# Nanobody substitutions against a Por secretion system sorting domain

A phenylalanine on one strand of the target presented an aromatic face to the starting nanobody, beside a short loop of aspartate, glycine, arginine and leucine. The target was the Por secretion system C-terminal sorting domain from Chryseobacterium, possibly one domain of a larger protein. All structures and outcomes below were computed, and none was tested experimentally.

Target sequence: MISQGSFKDFSVKITSGLAVNDVNGPKTTEISIYPNPADTFVEVKNLKGKADYSIFSADGRLVQQGEIDANNRINVASLIKGMYVITLKDDKNTYNTKLIKK

Starting nanobody (VHH): QVQLQESGGGLVQAGGSLRLSCAASGSISRFNQLGWYRQAPGKQRELVAVITRIATLYADSVKGRFTISRDNAKNTVYLQMDSLRPEDTAVYYCNAGKYKYGSEWYWGQGTQVTVSS

Structure prediction before any mutation:
Amino acid sequence: MISQGSFKDFSVKITSGLAVNDVNGPKTTEISIYPNPADTFVEVKNLKGKADYSIFSADGRLVQQGEIDANNRINVASLIKGMYVITLKDDKNTYNTKLIKK
Amino acid sequence: QVQLQESGGGLVQAGGSLRLSCAASGSISRFNQLGWYRQAPGKQRELVAVITRIATLYADSVKGRFTISRDNAKNTVYLQMDSLRPEDTAVYYCNAGKYKYGSEWYWGQGTQVTVSS
Repeated sequence: MISQGSFKDFSVKITSGLAVNDVNGPKTTEISIYPNPADTFVEVKNLKGKADYSIFSADGRLVQQGEIDANNRINVASLIKGMYVITLKDDKNTYNTKLIKK
Repeated sequence: QVQLQESGGGLVQAGGSLRLSCAASGSISRFNQLGWYRQAPGKQRELVAVITRIATLYADSVKGRFTISRDNAKNTVYLQMDSLRPEDTAVYYCNAGKYKYGSEWYWGQGTQVTVSS
């Protein structure tokens, strides 16, 4: 049996187990975002240089991606209320953190 | 349009390893995310891992034990599962998706993984 098509008719529950990648190194892999919970934007602290971001919903779907703006901010105004994971990638590292959208 | 076929499931003792493969009938490079989900008896399907061009994402319960990867030349997505536990017992489904235009989602048929204690 092969499952195809839109996932609108099939719900996938993401329990509290959706993880940001565990940071096994003690280096500068700890970044933070604020405010969190967020309304319209988050600012990324401790980020070096340019970075790309991806935002995933709790069920693992990519919902937004782009480049961080000149003020180290990510606009999240279009996200609906809920829990998300933001991934960030600069030229050396990948970082993950949880976002709560209010 | 695109068909996904999982393989590599089976019965394994706790602490063991399995590698799941997911072969696609077409190019996986047209999808911007590839993933593995699982469904245990009596539970809803849950995320295991996702890979995109720039990121990987793992469920907390599998982080450090499972690794998602892909080989675009072979149109194949892999899930390496190490340090298996009985609670990893489930049907594992491969998934491919395309962000933005109606969220195209394709699923494989699933492969059973059974971890005995």

Residues were numbered sequentially along each chain, without an antibody numbering scheme. Initially, the binder's CDR2 lay over that phenylalanine, target F56, while CDR1, CDR3 and parts of the framework met target D59 to Q64. Every substitution was made in the binder, and each step was compared with the template, meaning the best design up to that point.

## 1. I54V and Y106R

Binder I54 in CDR2 grazed target D52, Y53, S54 and K89, whereas Y106 in CDR3 had no stable contact. The variant ranked level with the template and was not kept. In a shifted pose, valine still brushed target D52, S54 and K89, and arginine found no steady partner, suggesting that neither original side chain contributed much.

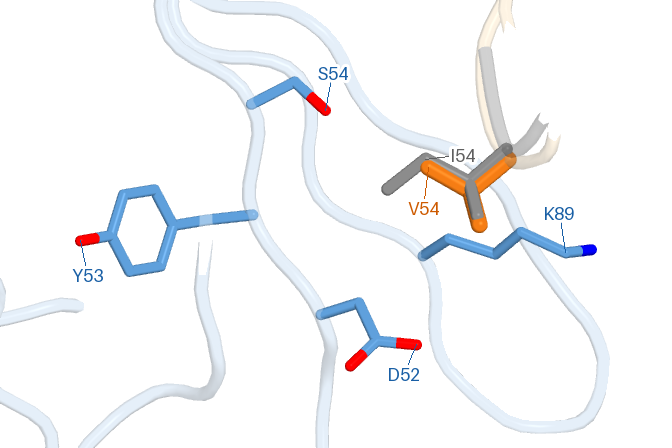
I54V beside target D52, Y53, S54 and K89, with the old side chain in gray, the new one in orange and target residues in blue. Throughout, dashed lines are the polar contacts of just the one model drawn; the text follows the consensus of the predictions, so the two can differ.

## 2. I54R and L57Y

Both substitutions fell in CDR2, replacing the lightly engaged I54 and a leucine that rested on target F56. The calculation disfavored the pair, and the template stayed. No reliable binding pose emerged. Arginine may have been poorly accommodated near the positive charge of target K89, but its effect could not be separated from that of the tyrosine.

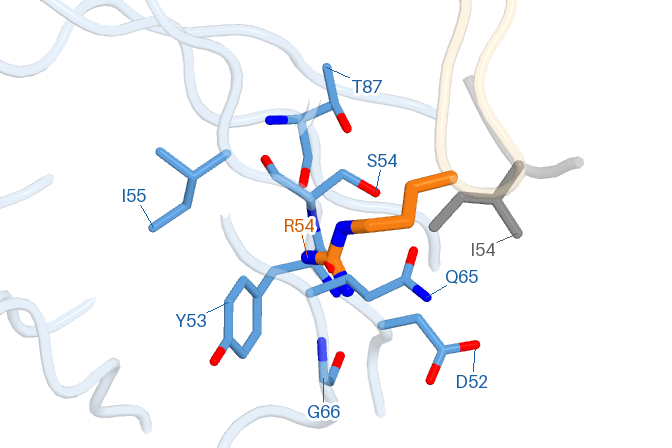
I54R superposed on the template's pose, near target D52, Y53, S54, Q65 and T87.

## 3. S103G

Binder S103, in CDR3, had no persistent contact with the target. Replacing it left the ranking essentially unchanged, so serine was retained. The pose moved and glycine just reached target R61. The hydroxyl appeared dispensable in this template.

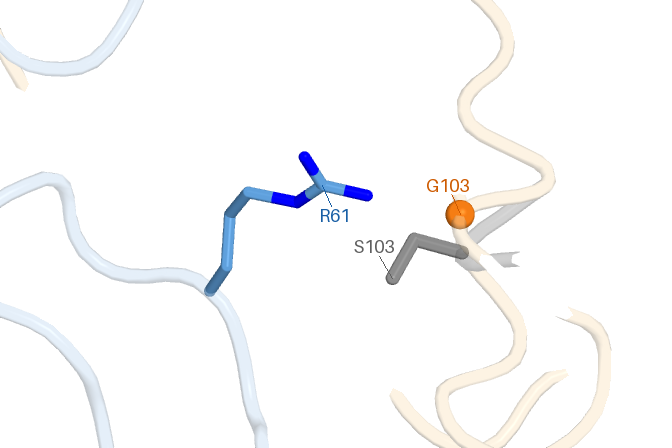
S103G near target R61, with the old binder superposed on the new pose.

## 4. Q33S

Binder Q33 in CDR1 hydrogen-bonded to the backbone of target G60 and L62 and lay against R61. The serine variant ranked worse and was dropped. It could not be placed on the target with confidence. Serine is polar but much shorter than glutamine, and it probably could not bridge to the backbone of this loop.

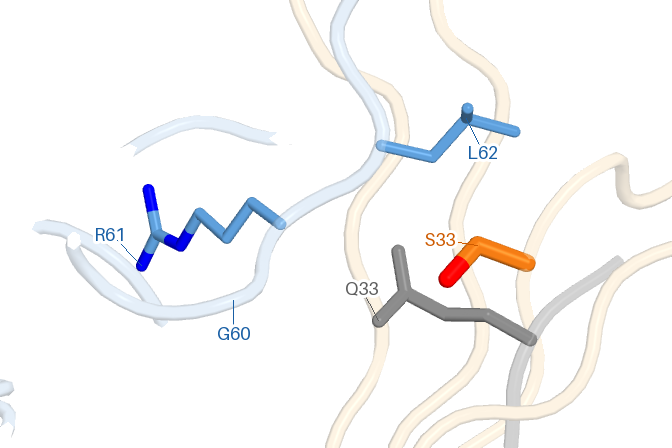
Q33S beside target G60, R61 and L62.

## 5. I54Q, A55H, A59T and Y106H

In CDR2, I54 skimmed the surface around target D52, and A55 sat against target F56 and T87. Binder A59 and Y106 had no lasting contacts. Together the substitutions were expected neither to help nor to hurt, and none was carried forward.

The binder settled differently, with Q54 against target D52 and H55 against target Y53, T87 and K89. Binder T59 and H106 remained unengaged. Histidine had exchanged the target F56 contact for others, which may explain the lack of net gain.

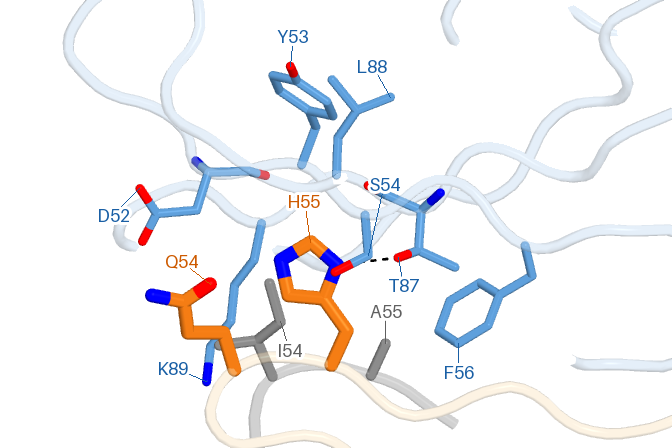
A55H and I54Q among target D52, Y53, F56, T87 and K89.

## 6. V50Q and A55L

Binder V50 in CDR2 lightly touched target F56 and G60, while A55 met target F56 and T87. This combination ranked below the template and was discarded. Its pose was too uncertain to yield contacts. A longer, polar residue at position 50 may have suited the aromatic surface poorly. Leucine could also have been responsible, although the tolerated histidine argued against a simple size limit at position 55.

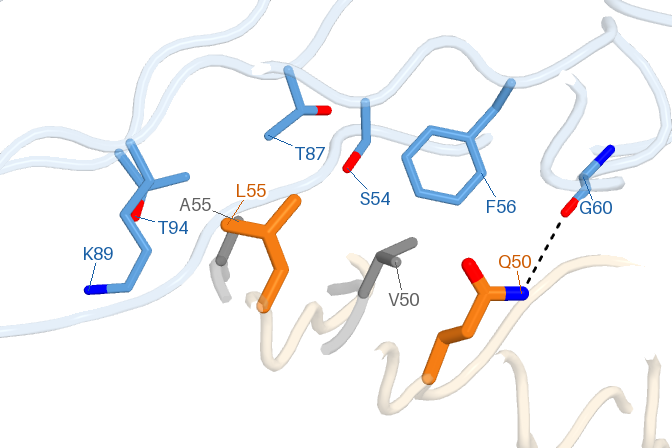
A55L and V50Q near target S54, F56, G60 and T87.

## 7. T56N and Y106G

Binder T56 in CDR2 had only a glancing contact with target N96, and Y106 had no steady one. The calculation showed no real preference, so the template stood. The pose shifted, and neither new residue engaged the target consistently. Position 106 had now accepted arginine, histidine and glycine, as might be expected of a side chain outside the interface.

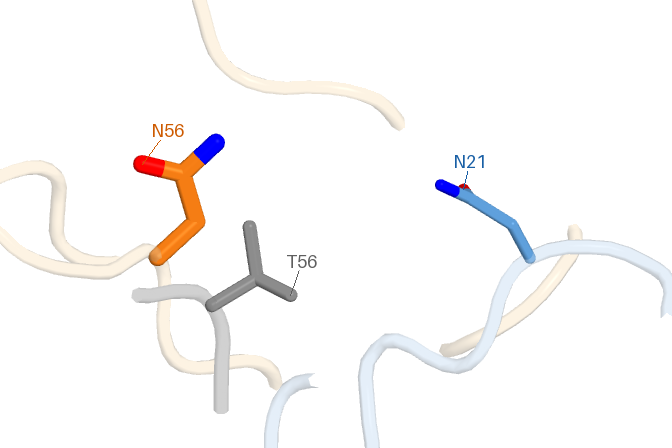
T56N near target N21.

## 8. N32D, I54Y, A55V and Y99V

Binder N32 in CDR1 brushed target L62, I54 lay loosely near target D52, and A55 contacted target F56 and T87. In CDR3, Y99 lay along target L62, V63 and Q64 and hydrogen-bonded to the V63 backbone. The variant ranked better and became the template, with all four substitutions carried forward.

In the adjusted pose, D32 hydrogen-bonded to target Q65, and Y54 leaned on target D52 and Q65. Binder V55 kept alanine's partners, and V99 preserved tyrosine's packing without its hydrogen bond. Binder T56 also gained a backbone-to-backbone hydrogen bond with target N21. Firmer contact around target D52 and Q65 plausibly contributed, but no single substitution could be credited.

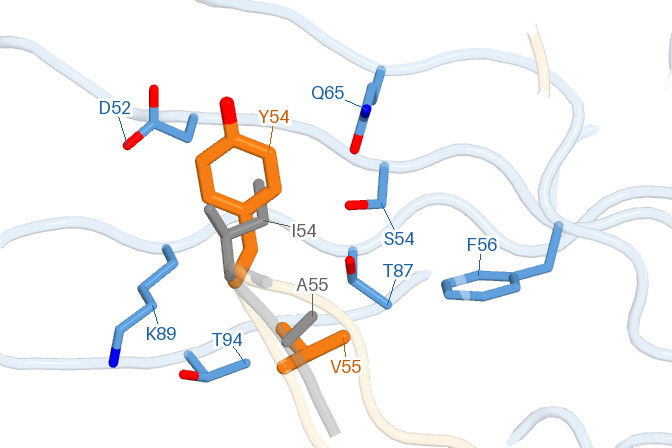
I54Y and A55V beside target D52, F56, Q65 and T87.

## 9. K100G

The CDR3 lysine at position 100 had no regular partner on the target. Glycine ranked about the same and was not adopted. It made no steady contact either, and a change of pose cost the packing of binder Y37 on target V12 and binder R45 on target F10, along with the bond from binder T56 to target N21. The contacts did not explain why these losses carried no penalty.

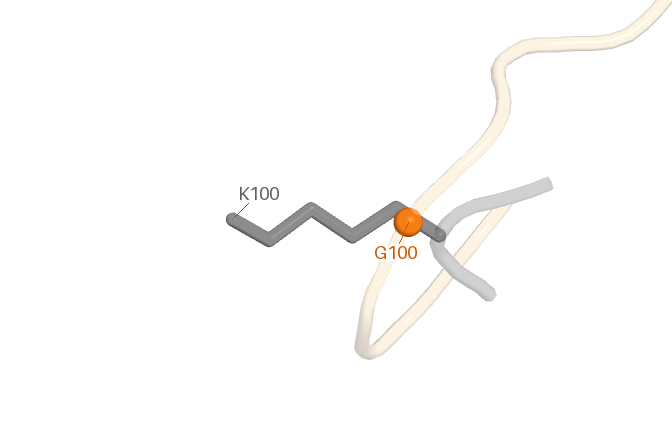
K100G, with no target residue close enough to be drawn.

## 10. V55K and Y58L

In CDR2, V55 packed against target F56 and T87, and Y58 shared a backbone hydrogen bond with target A19. The changes were strongly disfavored, leaving the template in place. No dependable pose was obtained. Lysine was the likelier cause, because it would bring a positive charge to a partly nonpolar patch near target K89, while leucine retained the backbone groups used at position 58. Neither was tested alone.

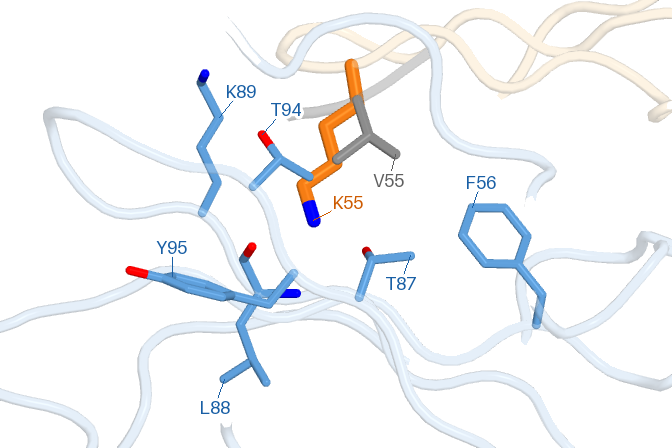
V55K superposed on the template's pose, near target F56, T87, K89 and T94.

## 11. Y54Q and Y58M

Binder Y54 rested on target D52 and Q65, and Y58 was bonded through its main chain to target A19. This pair made no appreciable difference to the ranking and was set aside. Binder Q54 formed a backbone-to-backbone hydrogen bond with target V23, and M58 kept the bond to target A19. Neither aromatic ring seemed essential here, which added to the suspicion of lysine in step 10.

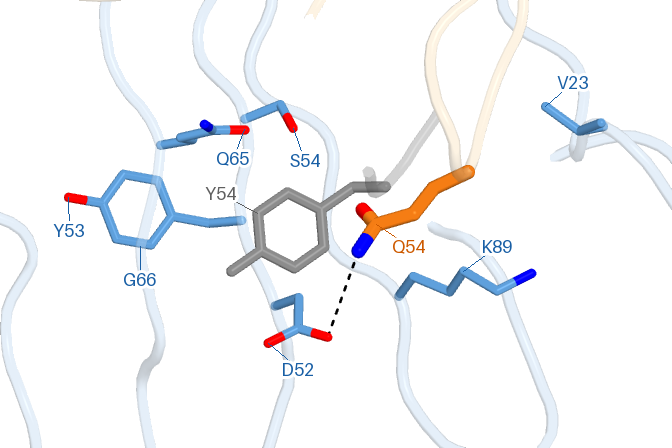
Y54Q near target V23, D52, Q65 and K89.

## 12. T52V

Binder T52 in CDR2 lay against target F56, and valine replaced its hydroxyl with a methyl group. The variant ranked far worse and was rejected. It had no credible pose on the target. Because the two side chains are nearly the same shape, the hydroxyl probably mattered, perhaps through a polar interaction or by supporting the loop. The packing contact alone did not account for the result.

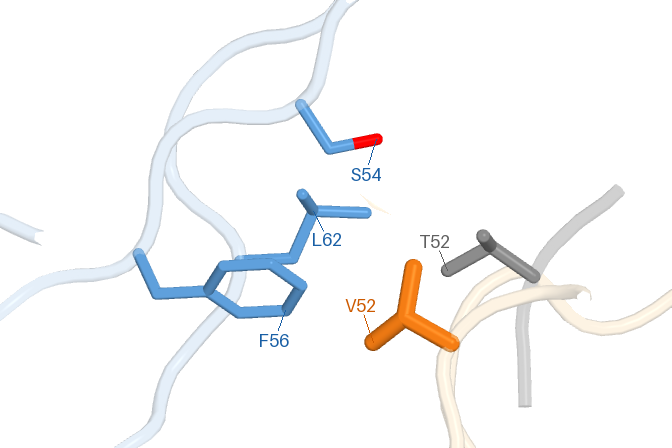
T52V beside target S54, F56 and L62.

## 13. L57Y and W105R

Binder L57 in CDR2 contacted target V20 and F56, while W105 in CDR3 lay on target R61. The calculation favored the pair, and both entered the template.

The pose changed, and Y57 packed against target I14, F56 and N96 while hydrogen-bonding to the target T15 backbone. Binder R105 stayed on target R61 despite their like charges. Binder V50 now packed on target F56 and Y54 on target G66, and T52 hydrogen-bonded to target S54, suggesting a role for its hydroxyl. The bonds from binder D32, T56 and Y58 to target Q65, N21 and A19, respectively, were lost.

Closer seating of CDR2 around target F56 was a plausible cause, though the two substitutions were not separated. L57Y had also been in the disfavored variant of step 2, which implicated either I54R or the earlier background.

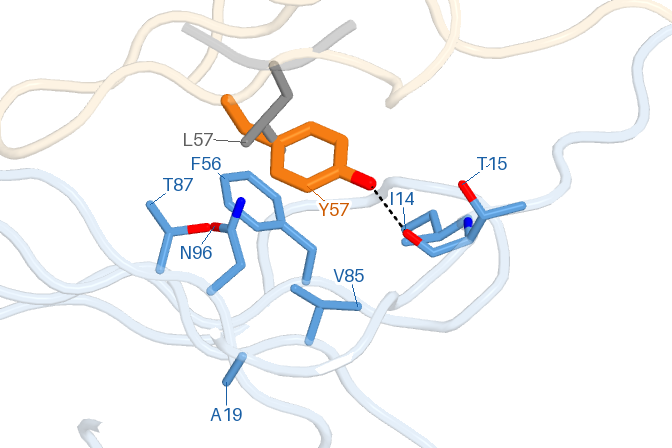
L57Y among target I14, T15, F56 and N96.

## 14. V50A, T52L, S103D and R105K

Binder V50 and T52 both met target F56, and T52 also touched target L62 and hydrogen-bonded to target S54. Binder S103 grazed target R61, and R105 packed against it. These substitutions were expected to hurt severely, and none was kept. The variant's placement was unresolved. Leucine removed the same hydroxyl as in step 12, and alanine would have covered less of target F56, although the CDR3 changes may have contributed too.

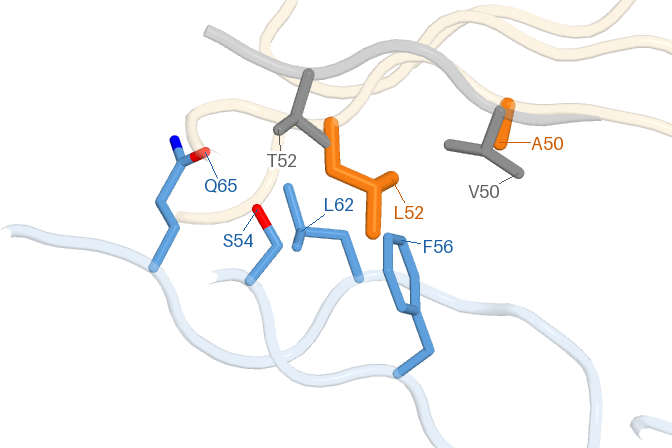
T52L and V50A superposed on the template's pose, near target S54, F56, L62 and Q65.

## 15. K100G

The substitution from step 9 was made on the current template, where K100 still lacked a stable contact. The variant ranked better and replaced the template.

Binder G100 formed a backbone-to-backbone hydrogen bond with target L62. Its neighbor Y101 gained packing on target V63 and L79 and a hydrogen bond to the target I80 backbone, while binder Q44 lost its bond to target S11. Glycine's flexibility probably let CDR3 settle against the target. Given the neutral result in step 9, this benefit apparently depended on the background established in step 13.

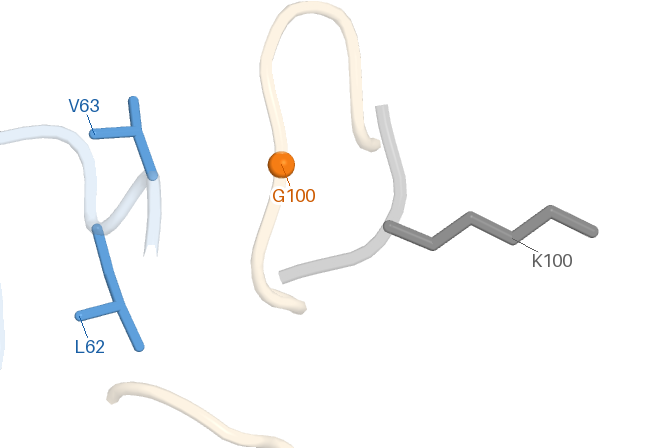
K100G beside target L62 and V63.

## 16. Y101I and R105W

Binder Y101 nestled against target V63, L79, I80 and Y84, with hydrogen bonds to Y84 and the I80 backbone. Binder R105 lay on the similarly charged target R61. The calculation heavily disfavored this variant, and the template was retained.

Binder I101 made no steady contact, and G100 lost its bond to target L62. The restored W105 packed on target R61, and binder S103 gained a hydrogen bond to that arginine. Since earlier templates had accommodated tryptophan, the loss of tyrosine's ring and hydroxyl was the more likely cause.

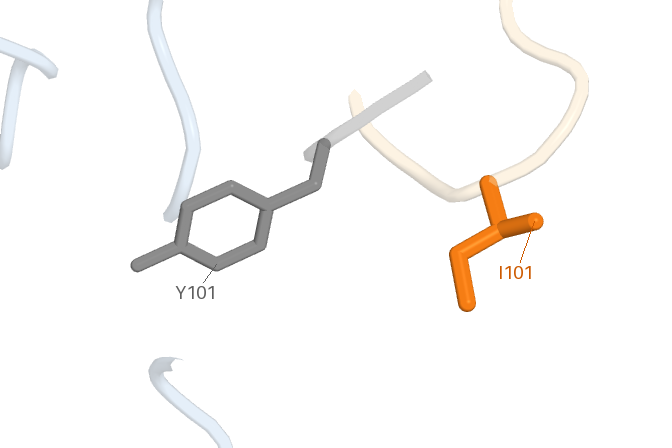
Y101I with the old binder superposed on the new pose and no target residue close enough to be drawn.

## The resulting design and what the predictions favored

The best design overall came from step 15 and carried N32D, I54Y, A55V, L57Y, Y99V, K100G and W105R. It ranked far better than the start, and its interface was predicted with confidence.

Final nanobody: QVQLQESGGGLVQAGGSLRLSCAASGSISRFDQLGWYRQAPGKQRELVAVITRYVTYYADSVKGRFTISRDNAKNTVYLQMDSLRPEDTAVYYCNAGKVGYGSERYWGQGTQVTVSS

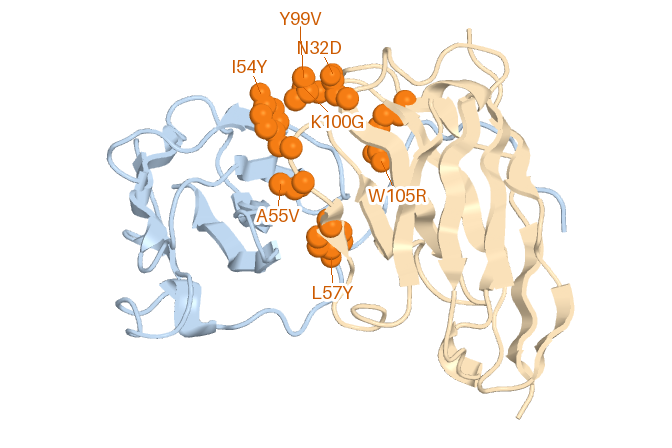
The final complex, with the target in pale blue, the binder in pale orange and side chains that differ from the start as orange spheres.

The predictions favored a CDR2 that surrounded target F56 with nonpolar V50, aromatic Y57 and a threonine at position 52 whose hydroxyl could reach target S54. Binder Y54 and V55 extended this surface toward target Q65 and T87, although position 54 accepted several uncharged side chains. At target G60 and L62, the calculation preferred the reach and hydrogen bonding of binder Q33.

In CDR3, the favored arrangement placed compact V99 along target L62 to Q64, flexible G100 against the L62 backbone, and Y101 among target V63, L79, I80 and Y84. Binder position 105 packed on target R61 as either tryptophan or arginine, and position 106 was permissive. Framework residues Y37, Q44, R45, L47 and W107 added contacts with the target's N-terminal segment.

The clearest changes to avoid, according to the predictions, were removing the hydroxyl at binder position 52 and shortening Q33. Replacing Y101 or V50, introducing leucine at position 55, and placing a positive charge at position 54 or 55 were also suspect, but each was tested only alongside other substitutions.